Biochemist: An arginine stands on a helix of our target, a DUF952 domain-containing protein from Paenibacillus, offering a positive charge and a long stem to lean against. The candidate binder is a nanobody.

Target sequence: MTIFHFVGQREWDKARGSKCYEPDSLKSEGFIHCCTRIQISGLARRLCEDQPNILLLEMDEALVKKRVIHEDLYGNNQLFPHIYGELNLDAVIGVYTVESAEGDQVTLTPCIDLL

Starting nanobody: QVQLQESGGGLVQAGGSLRLSCAASRSIFILLDVNWYRQPPGMQRELVATITNDGTINYADSVKGRFTISRDRARNTVYLQMNSLKPEDTGVYYCNADLRNTEKNTLVIYWGQGTQVTVSS

This is the structural model for those sequences.
């Protein structure tokens, strides 16, 4: 199954130098926030309103080494994938710049150089 | 702007057939991976069938053997042939697709507006 994660370009650049990805949510909440394909557009709209330079990571859930739990921790009446631990970078199969998010449309530029 | 256009829905009696189509509204957008979802009344949207750009096909167990997804590259269109329809197949069917914008070399993830399928007994 393919799961996705939004990250700022600066944070992703730091992670690539470290061989694994440890966002602040691991310390503050205990997991990495992810989404499914159906959840991309809603999250992209919220994140892109005030945050430039957002990337979307595409991951193969089968390649993620830490436990992935699909759960609803915040009462949204839908399940979100959460990674309980650092992300091994070889699970990332695509990186995209989020160019825009309007309604149910998200425009992405593939970033081969950022894999 | 790009839009996905779904068509082919409607009212049909149980045991009947419908063919849904998903096409990009402008020729500069090429369909890549395409997914059909459905939303039954009062329920969440669920995956029905997928076809990847390289031709890998998957079906939900509830539709295997009854539904067939296919692609016509010349028409830039993906079809969902739905045979042996049941009342439980009733819902709004959505096409979700990855589109290549050939002018900008960008990827667009887009949801169609949905098409109603109603299967009466």
């Amino acid at each position: 199954m393919t799961i996705f994660h939004f990250v700022g370009q600066r944070e992703w650049d730091k992670a690539r130098g470290s061989k694994c990805y440890e966002p602040d949510s691991l310390k503050s909440e205990g997991f990495i926030h992810c989404c499914t394909r159906i959840q991309i557009s809603g999250l992209a709209r919220r994140l892109c309103e005030d945050q430039p330079n957002i990337l979307l990571l595409e991951m193969d859930e089968a390649l993620v080494k830490k436990r992935v739990i699909h759960e609803d921790l915040y009462g949204n009446n839908q399940l979100f994938p959460h990674i309980y631990g650092e992300l091994n970078l070889d699970a990332v199969i695509g990186v995209y710049t989020v160019e825009s998010a309007e309604g149910d449309q998200v425009t992405l530029t593939p970033c081969i150089d950022l894999l | 702007q790009v839009q996905l256009q779904e068509s082919g829905g409607g009212l049909v009696q149980a045991g009947g057939s419908l063919r849904l189509s998903c096409a990009a509204s402008r020729s500069i957008f090429i369909l890549l991976d395409v997914n059909w979802y459905r939303q039954p009344p009062g329920m969440q949207r669920e995956l029905v069938a997928t076809i990847t750009n390289d031709g890998t096909i998957n079906y939900a167990d509830s539709v295997k053997g009854r539904f067939t997804i296919s692609r016509d590259r010349a028409r830039n269109t993906v079809y969902l042939q739905m045979n042996s329809l049941k009342p439980e197949d009733t819902g709004v069917y959505y096409c979700n697709a990855d589109l290549r914008n050939t002018e900008k070399n960008t990827l667009v993830i887009y949801w169609g507006q949905g098409t109603q399928v109603t299967v009466s007994s």

Structural biologist: The structures, and every gain, loss or tie, are computed rather than measured. Numbering runs sequentially along each chain, with no antibody scheme. The starting nanobody cannot be placed reliably on the target. Each variant is built on, and compared with, the best design so far, the incumbent.

Biochemist: True or false: with Ile109→Pro in the nanobody's CDR3 loop, binding falls below the incumbent's.

Structural biologist: True, it is predicted to bind less well. Neither design has a dependable placement, so contacts cannot explain it. Proline restricts the backbone and removes an amide hydrogen, either of which might matter.

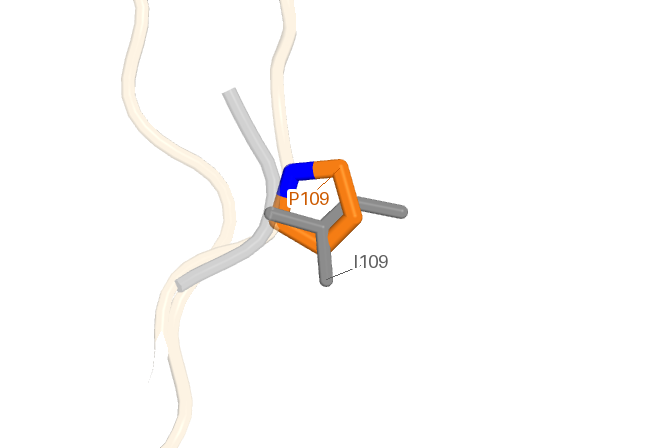
Ile109→Pro, with the old binder laid onto the new pose and no target residue near enough to draw; in close-ups the old side chain is gray, the new one orange and target residues blue. These views use one predicted model apiece and draw its polar contacts as dashes; a bond that most other predictions lack is treated as absent in the text.

Biochemist: Is binding impaired by Val108→Phe, next door in CDR3?

Structural biologist: Yes, the prediction has it impaired. A compact, branched side chain becomes a large ring, and the nanobody still finds no settled position. Valine stays.

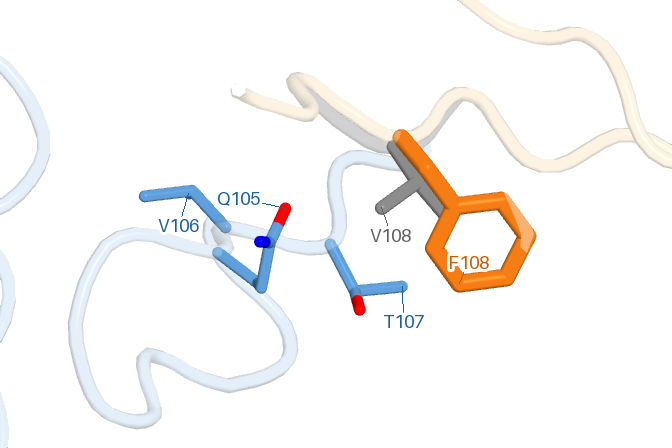
Val108→Phe, with target Gln105, Val106 and Thr107.

Biochemist: Statement: Leu107→Lys, also in CDR3, would impair recognition of the target. True?

Structural biologist: Not true; predicted recognition stays about steady. Both placements are uncertain, so the tie says little about whether a charge suits this position. The incumbent keeps its leucine.

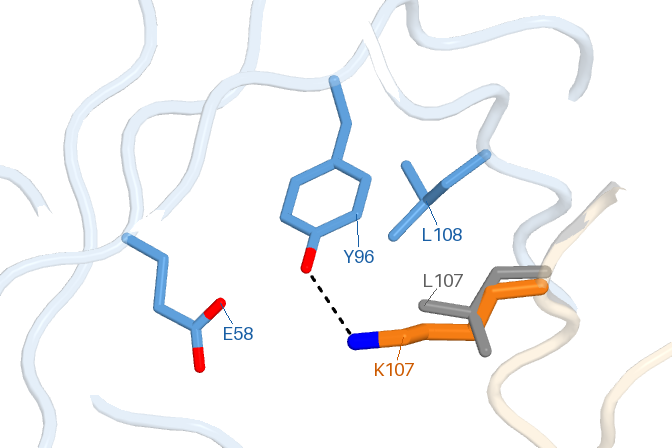
Leu107→Lys, with target Glu58, Tyr96 and Leu108.

Biochemist: Give a verdict on Val108→Leu: tighter, looser or the same binding?

Structural biologist: Looser, as modelled. Leucine stays hydrophobic but adds a carbon and moves the branch away from the backbone. The preference could concern shape, though no trustworthy interface supports that guess.

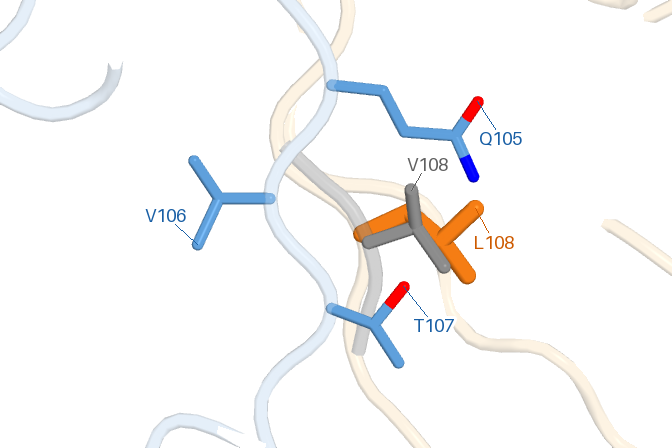
Val108→Leu, with target Gln105, Val106 and Thr107.

Biochemist: Is Asp98→Ile, earlier in CDR3, likely to strengthen binding?

Structural biologist: No, it is expected to weaken it. The replacement trades a negative charge for a hydrocarbon that cannot form hydrogen bonds, and the docking remains unresolved.

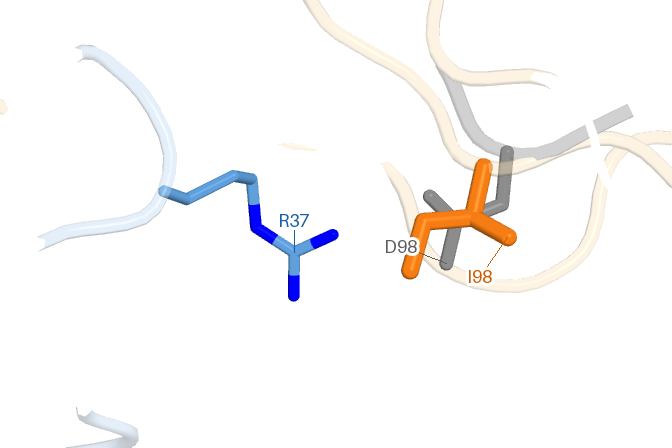
Asp98→Ile, with target Arg37.

Biochemist: Is the CDR3 variant Asn105→Leu a poorer binder than the incumbent?

Structural biologist: Yes, a poorer one in the prediction. Leucine is roughly asparagine's shape without the polarity. Neither yields a credible complex, so the cause is unclear.

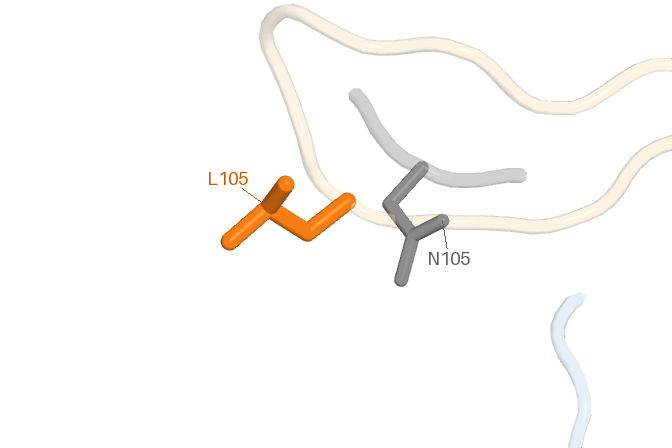
Asn105→Leu, with no target residue near enough to draw.

Biochemist: True or false: with Asp98→Gln, the nanobody no longer binds as well as the incumbent.

Structural biologist: True, computed binding drops. Glutamine is polar but longer and uncharged, and the placement stays uncertain. In this background, aspartate does better than both neutral replacements.

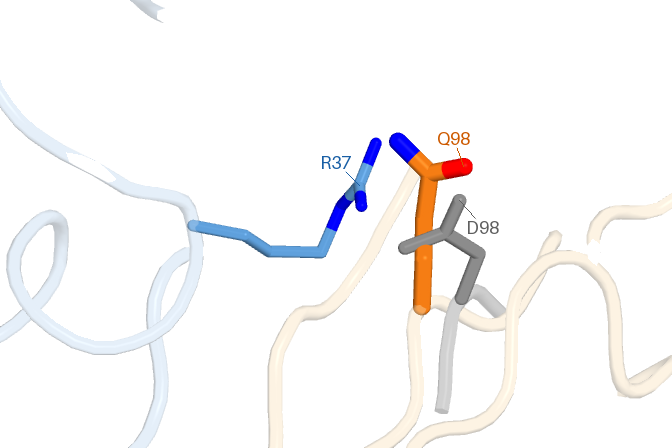
Asp98→Gln, with target Arg37.

Biochemist: Is binding impaired by Ile109→Asn?

Structural biologist: Yes, it is predicted to suffer, again without reliable contacts. Asparagine and proline both give up isoleucine's branched hydrocarbon, so that may be worth having. The starting sequence remains the incumbent.

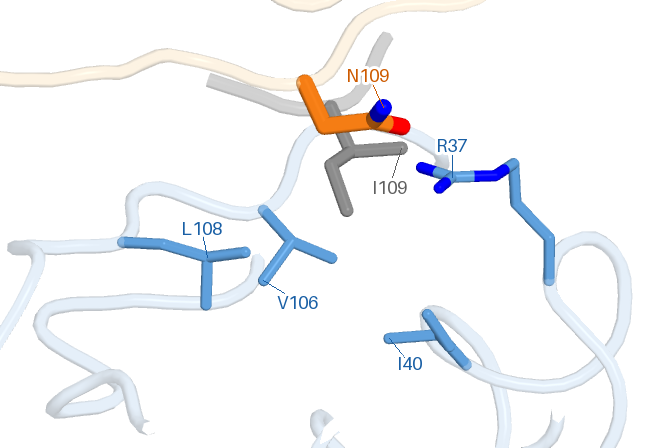
Ile109→Asn, with target Arg37, Ile40, Val106 and Leu108.

Biochemist: Statement: Asn96→Phe, at the base of CDR3, would impair recognition. True?

Structural biologist: Not true; recognition is predicted to improve, and this becomes the incumbent. The previously unplaced nanobody now settles, with its Phe96 against the target's helical Arg37 and Ile38. A flat, nonpolar ring can cover both an arginine stem and an isoleucine, which plausibly gives an anchor that the small, polar asparagine could not.

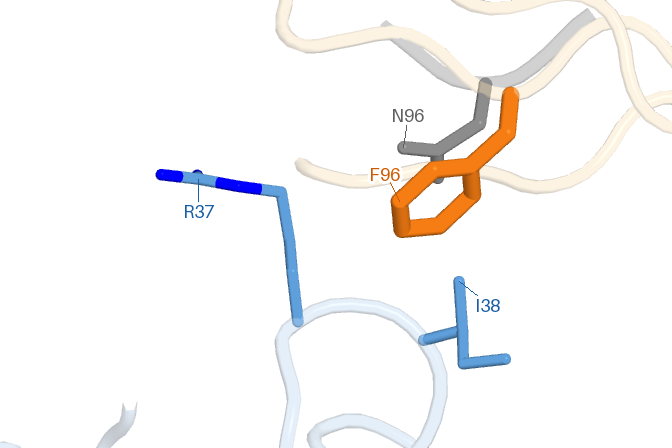
Asn96→Phe, with target Arg37 and Ile38.

Biochemist: Your verdict on Phe96→Tyr: tighter, looser or the same?

Structural biologist: Looser, by the prediction. Phenylalanine rests against target Arg37 and Ile38, but with tyrosine the whole placement becomes doubtful. The only addition is a hydroxyl, so I infer that the spot lacks room for it or a partner to satisfy it.

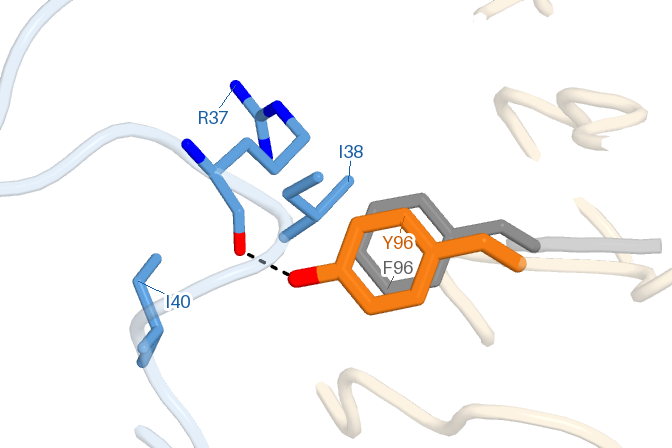
Phe96→Tyr, with target Arg37, Ile38 and Ile40.

Biochemist: Is Ile109→Trp likely to strengthen binding?

Structural biologist: No, it is expected to weaken it greatly. In the incumbent, Ile109 lies against target Val106 and Leu108 and makes a backbone hydrogen bond with Val106, as neighbouring strands do. With tryptophan, no dependable arrangement survives. The double ring is probably too bulky to let the backbones pair.

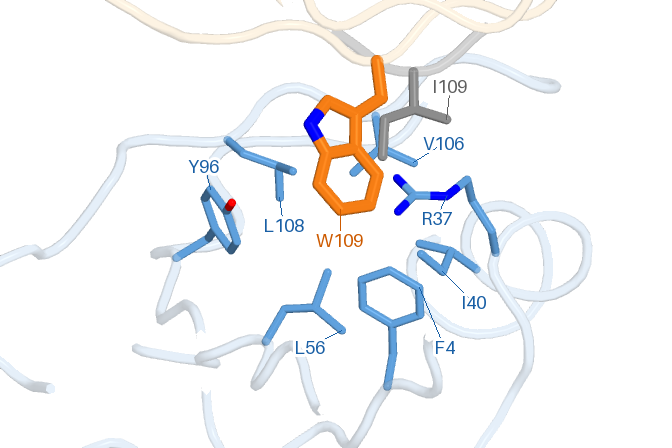
Ile109→Trp, with target residues including Arg37, Ile40, Val106 and Leu108.

Biochemist: Is the Tyr110→Asn variant, at the end of CDR3, a poorer binder than the incumbent?

Structural biologist: No, it is predicted to be a far better one, and it takes over. Tyrosine simply leans on target Gln105. Asparagine keeps that contact and adds a hydrogen bond to it. Amides can both donate and accept hydrogen bonds, so a short amide seems a better partner for this glutamine than a large ring.

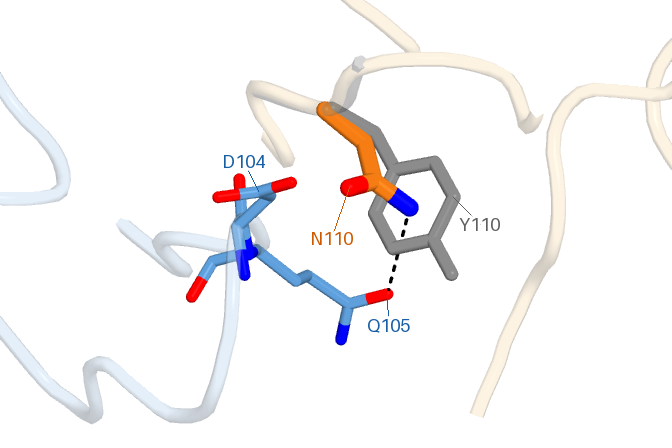
Tyr110→Asn, with target Asp104 and Gln105.

Biochemist: True or false: with Ile109→Phe, the nanobody no longer matches the incumbent's binding.

Structural biologist: True, modelled binding is weaker. Like isoleucine, phenylalanine touches target Leu108 and keeps the backbone bond to Val106. It also reaches target Arg37 and Ile40, while the nanobody's Asp98 comes to rest against Arg37. Those added contacts don't explain a loss. Given the tryptophan result, I suspect crowding, and Ile109 stays.

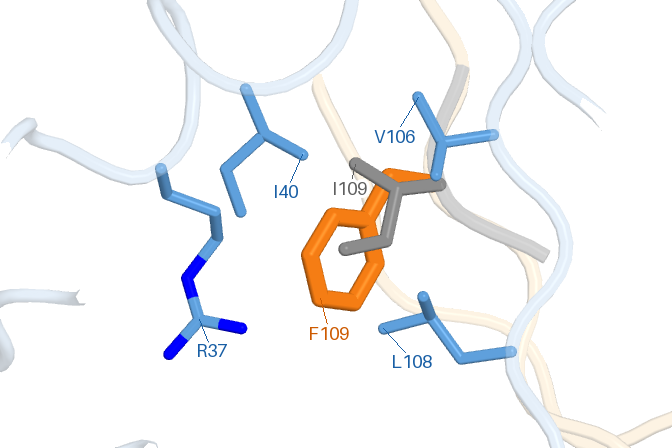
Ile109→Phe, with target Arg37, Ile40, Val106 and Leu108.

Biochemist: Is binding impaired by Thr106→Gln in CDR3?

Structural biologist: Not at all; the prediction has it enhanced, giving a new incumbent. Both side chains lie against target Thr107, and the nanobody's Gln44 actually loses a hydrogen bond to the backbone of target Asn77. The contacts leave the gain unexplained, though a longer, flexible polar side chain may sit more comfortably along this strand.

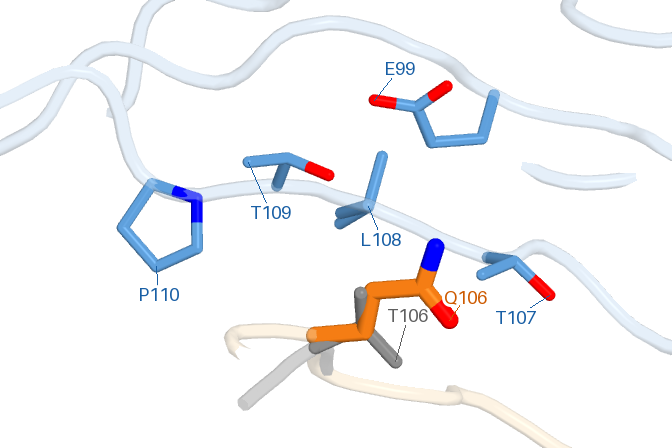
Thr106→Gln, with target Glu99, Thr107, Leu108, Thr109 and Pro110.

Biochemist: Statement: Asn101→Asp, in the middle of CDR3, would impair recognition. True?

Structural biologist: Not true; computed recognition holds about level. Neither residue keeps a lasting contact with the target, which may be why the charge matters little. The nanobody's Gln106 gains a hydrogen bond to target Thr109, without a clear overall benefit. The incumbent is unchanged.

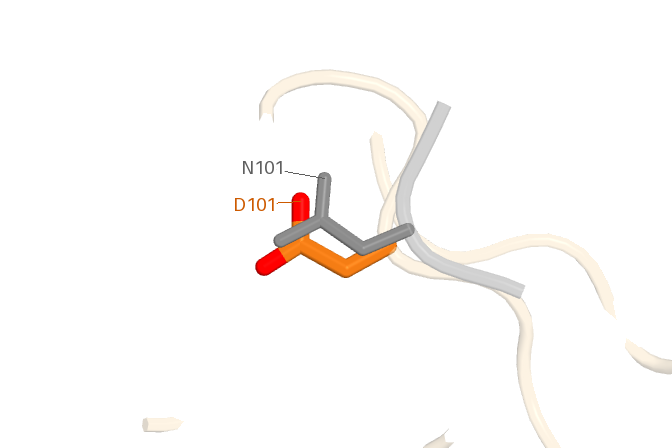
Asn101→Asp, with no target residue near enough to draw.

Biochemist: Give a verdict on Phe96→Arg: tighter, looser or the same?

Structural biologist: Much looser, in the prediction. The new arginine still touches target Arg37, but it puts positive charge beside positive charge and loses phenylalanine's contact with target Ile38. Repulsion and lost hydrophobic cover probably both contribute.

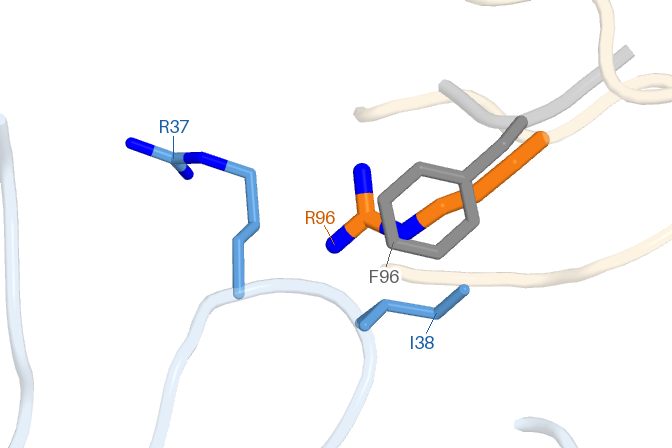
Phe96→Arg, with target Arg37 and Ile38.

Biochemist: Is Phe96→Met likely to strengthen binding?

Structural biologist: No, it is expected to weaken it. Methionine keeps the contact with target Arg37 and brings no charge, yet it too misses Ile38. Being hydrophobic is apparently not enough: phenylalanine's broad ring spans both residues, so it stays.

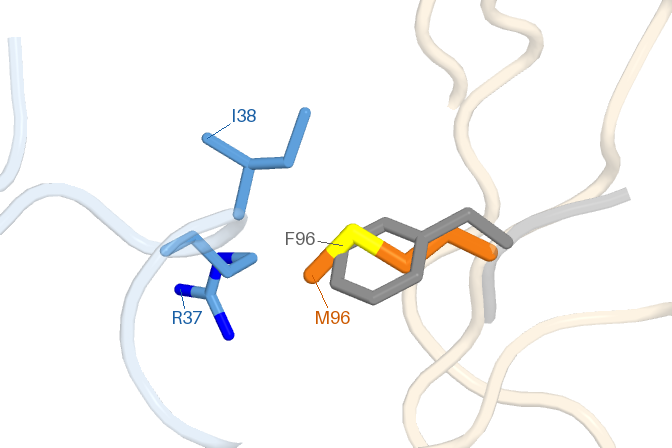
Phe96→Met, with target Arg37 and Ile38.

Biochemist: Take Asn105→Leu in the present background. Is that variant a poorer binder than the incumbent?

Structural biologist: Yes, it is again predicted to be poorer. Either side chain only grazes target Leu108, Thr109 and Pro110, so the contacts offer no explanation. Perhaps leucine is left exposed to water, or asparagine better suits the bend of the loop.

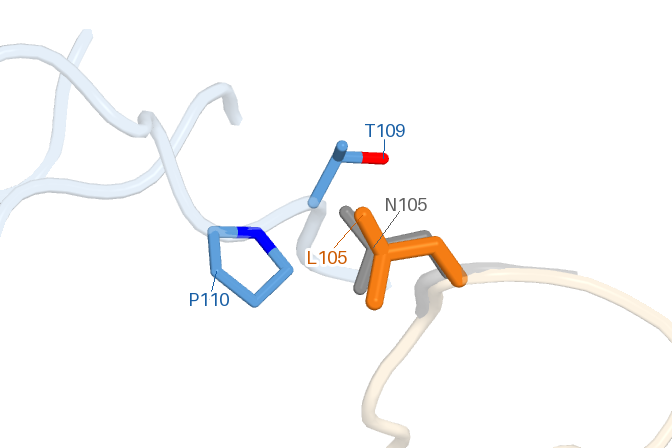
Asn105→Leu, with target Thr109 and Pro110.

Biochemist: True or false: with Asp98→Thr, Asn101→Asp and Val108→Ile together, the nanobody no longer binds as well as the incumbent.

Structural biologist: False; it is predicted to bind better, and all three are kept. Asp98's salt bridge with target Arg37 gives way to a hydrogen bond from Thr98, while the nanobody's Asp33, in CDR1, gains a salt bridge to that arginine. Ile108 lies against target Gln105 as valine did, and position 101 still has no persistent partner. Elsewhere, the nanobody's Gln106 gains the hydrogen bond to target Thr109, and its Leu107 shifts its packing from target Leu108 to target Tyr96.

No single replacement can take the credit, and Asn101→Asp alone was about neutral. One reading is that threonine, short and polar unlike the isoleucine or longer glutamine tried earlier, lets Arg37 engage two partners. Likewise, Ile108 keeps valine's branch next to the backbone, which leucine and phenylalanine lack. Those earlier comparisons had no reliable interface, however.

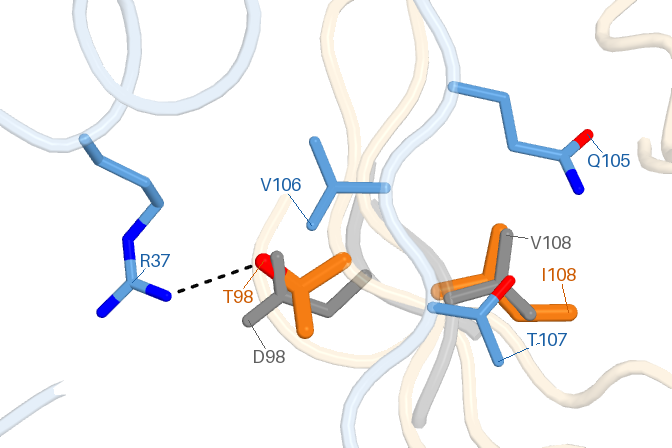
Val108→Ile and Asp98→Thr, with target Arg37, Gln105, Val106 and Thr107.

Biochemist: Which design is best overall?

Structural biologist: That one, carrying Asn96→Phe, Asp98→Thr, Asn101→Asp, Thr106→Gln, Val108→Ile and Tyr110→Asn. It is predicted to bind far better than the start, and its modelled interface is confident.

Its sequence: QVQLQESGGGLVQAGGSLRLSCAASRSIFILLDVNWYRQPPGMQRELVATITNDGTINYADSVKGRFTISRDRARNTVYLQMNSLKPEDTGVYYCFATLRDTEKNQLIINWGQGTQVTVSS

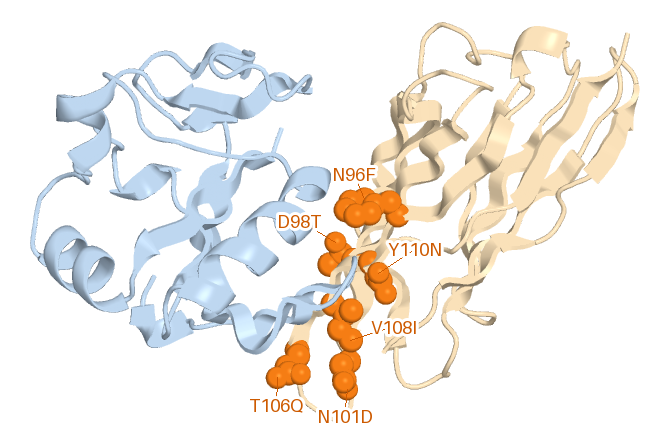
The whole final complex, with the target pale blue, the binder pale orange and side chains that differ from the start as orange spheres.

Biochemist: So what does this target want from a binder?

Structural biologist: The predictions favor gripping a helix and a neighbouring strand together. On the helix, target Arg37 and Ile38 suit a plain aromatic ring, the nanobody's Phe96. Its Asp33 and Thr98 meet the arginine's charged tip, while its framework Tyr37 and Trp111 help cover Ile38.

Along the strand, they favor backbone pairing, with the nanobody's Leu107 bonded to target Leu108 and its Ile109 to target Val106. Position 109 does best with a medium-sized, branched hydrocarbon, and 108 with valine or isoleucine. The strand's polar side chains suit amides: the nanobody's Asn110 for target Gln105, which the nanobody's Gln1 and Val2 also contact, and its Gln106 for target Thr107 and Thr109.

On the nanobody, the predictions argue against a positive charge, an added hydroxyl or a slimmer side chain at 96, against aromatic rings, proline or asparagine at 109, and against leucine at 105. Above all, they favor keeping positive charge away from target Arg37 and excess bulk away from the paired backbones.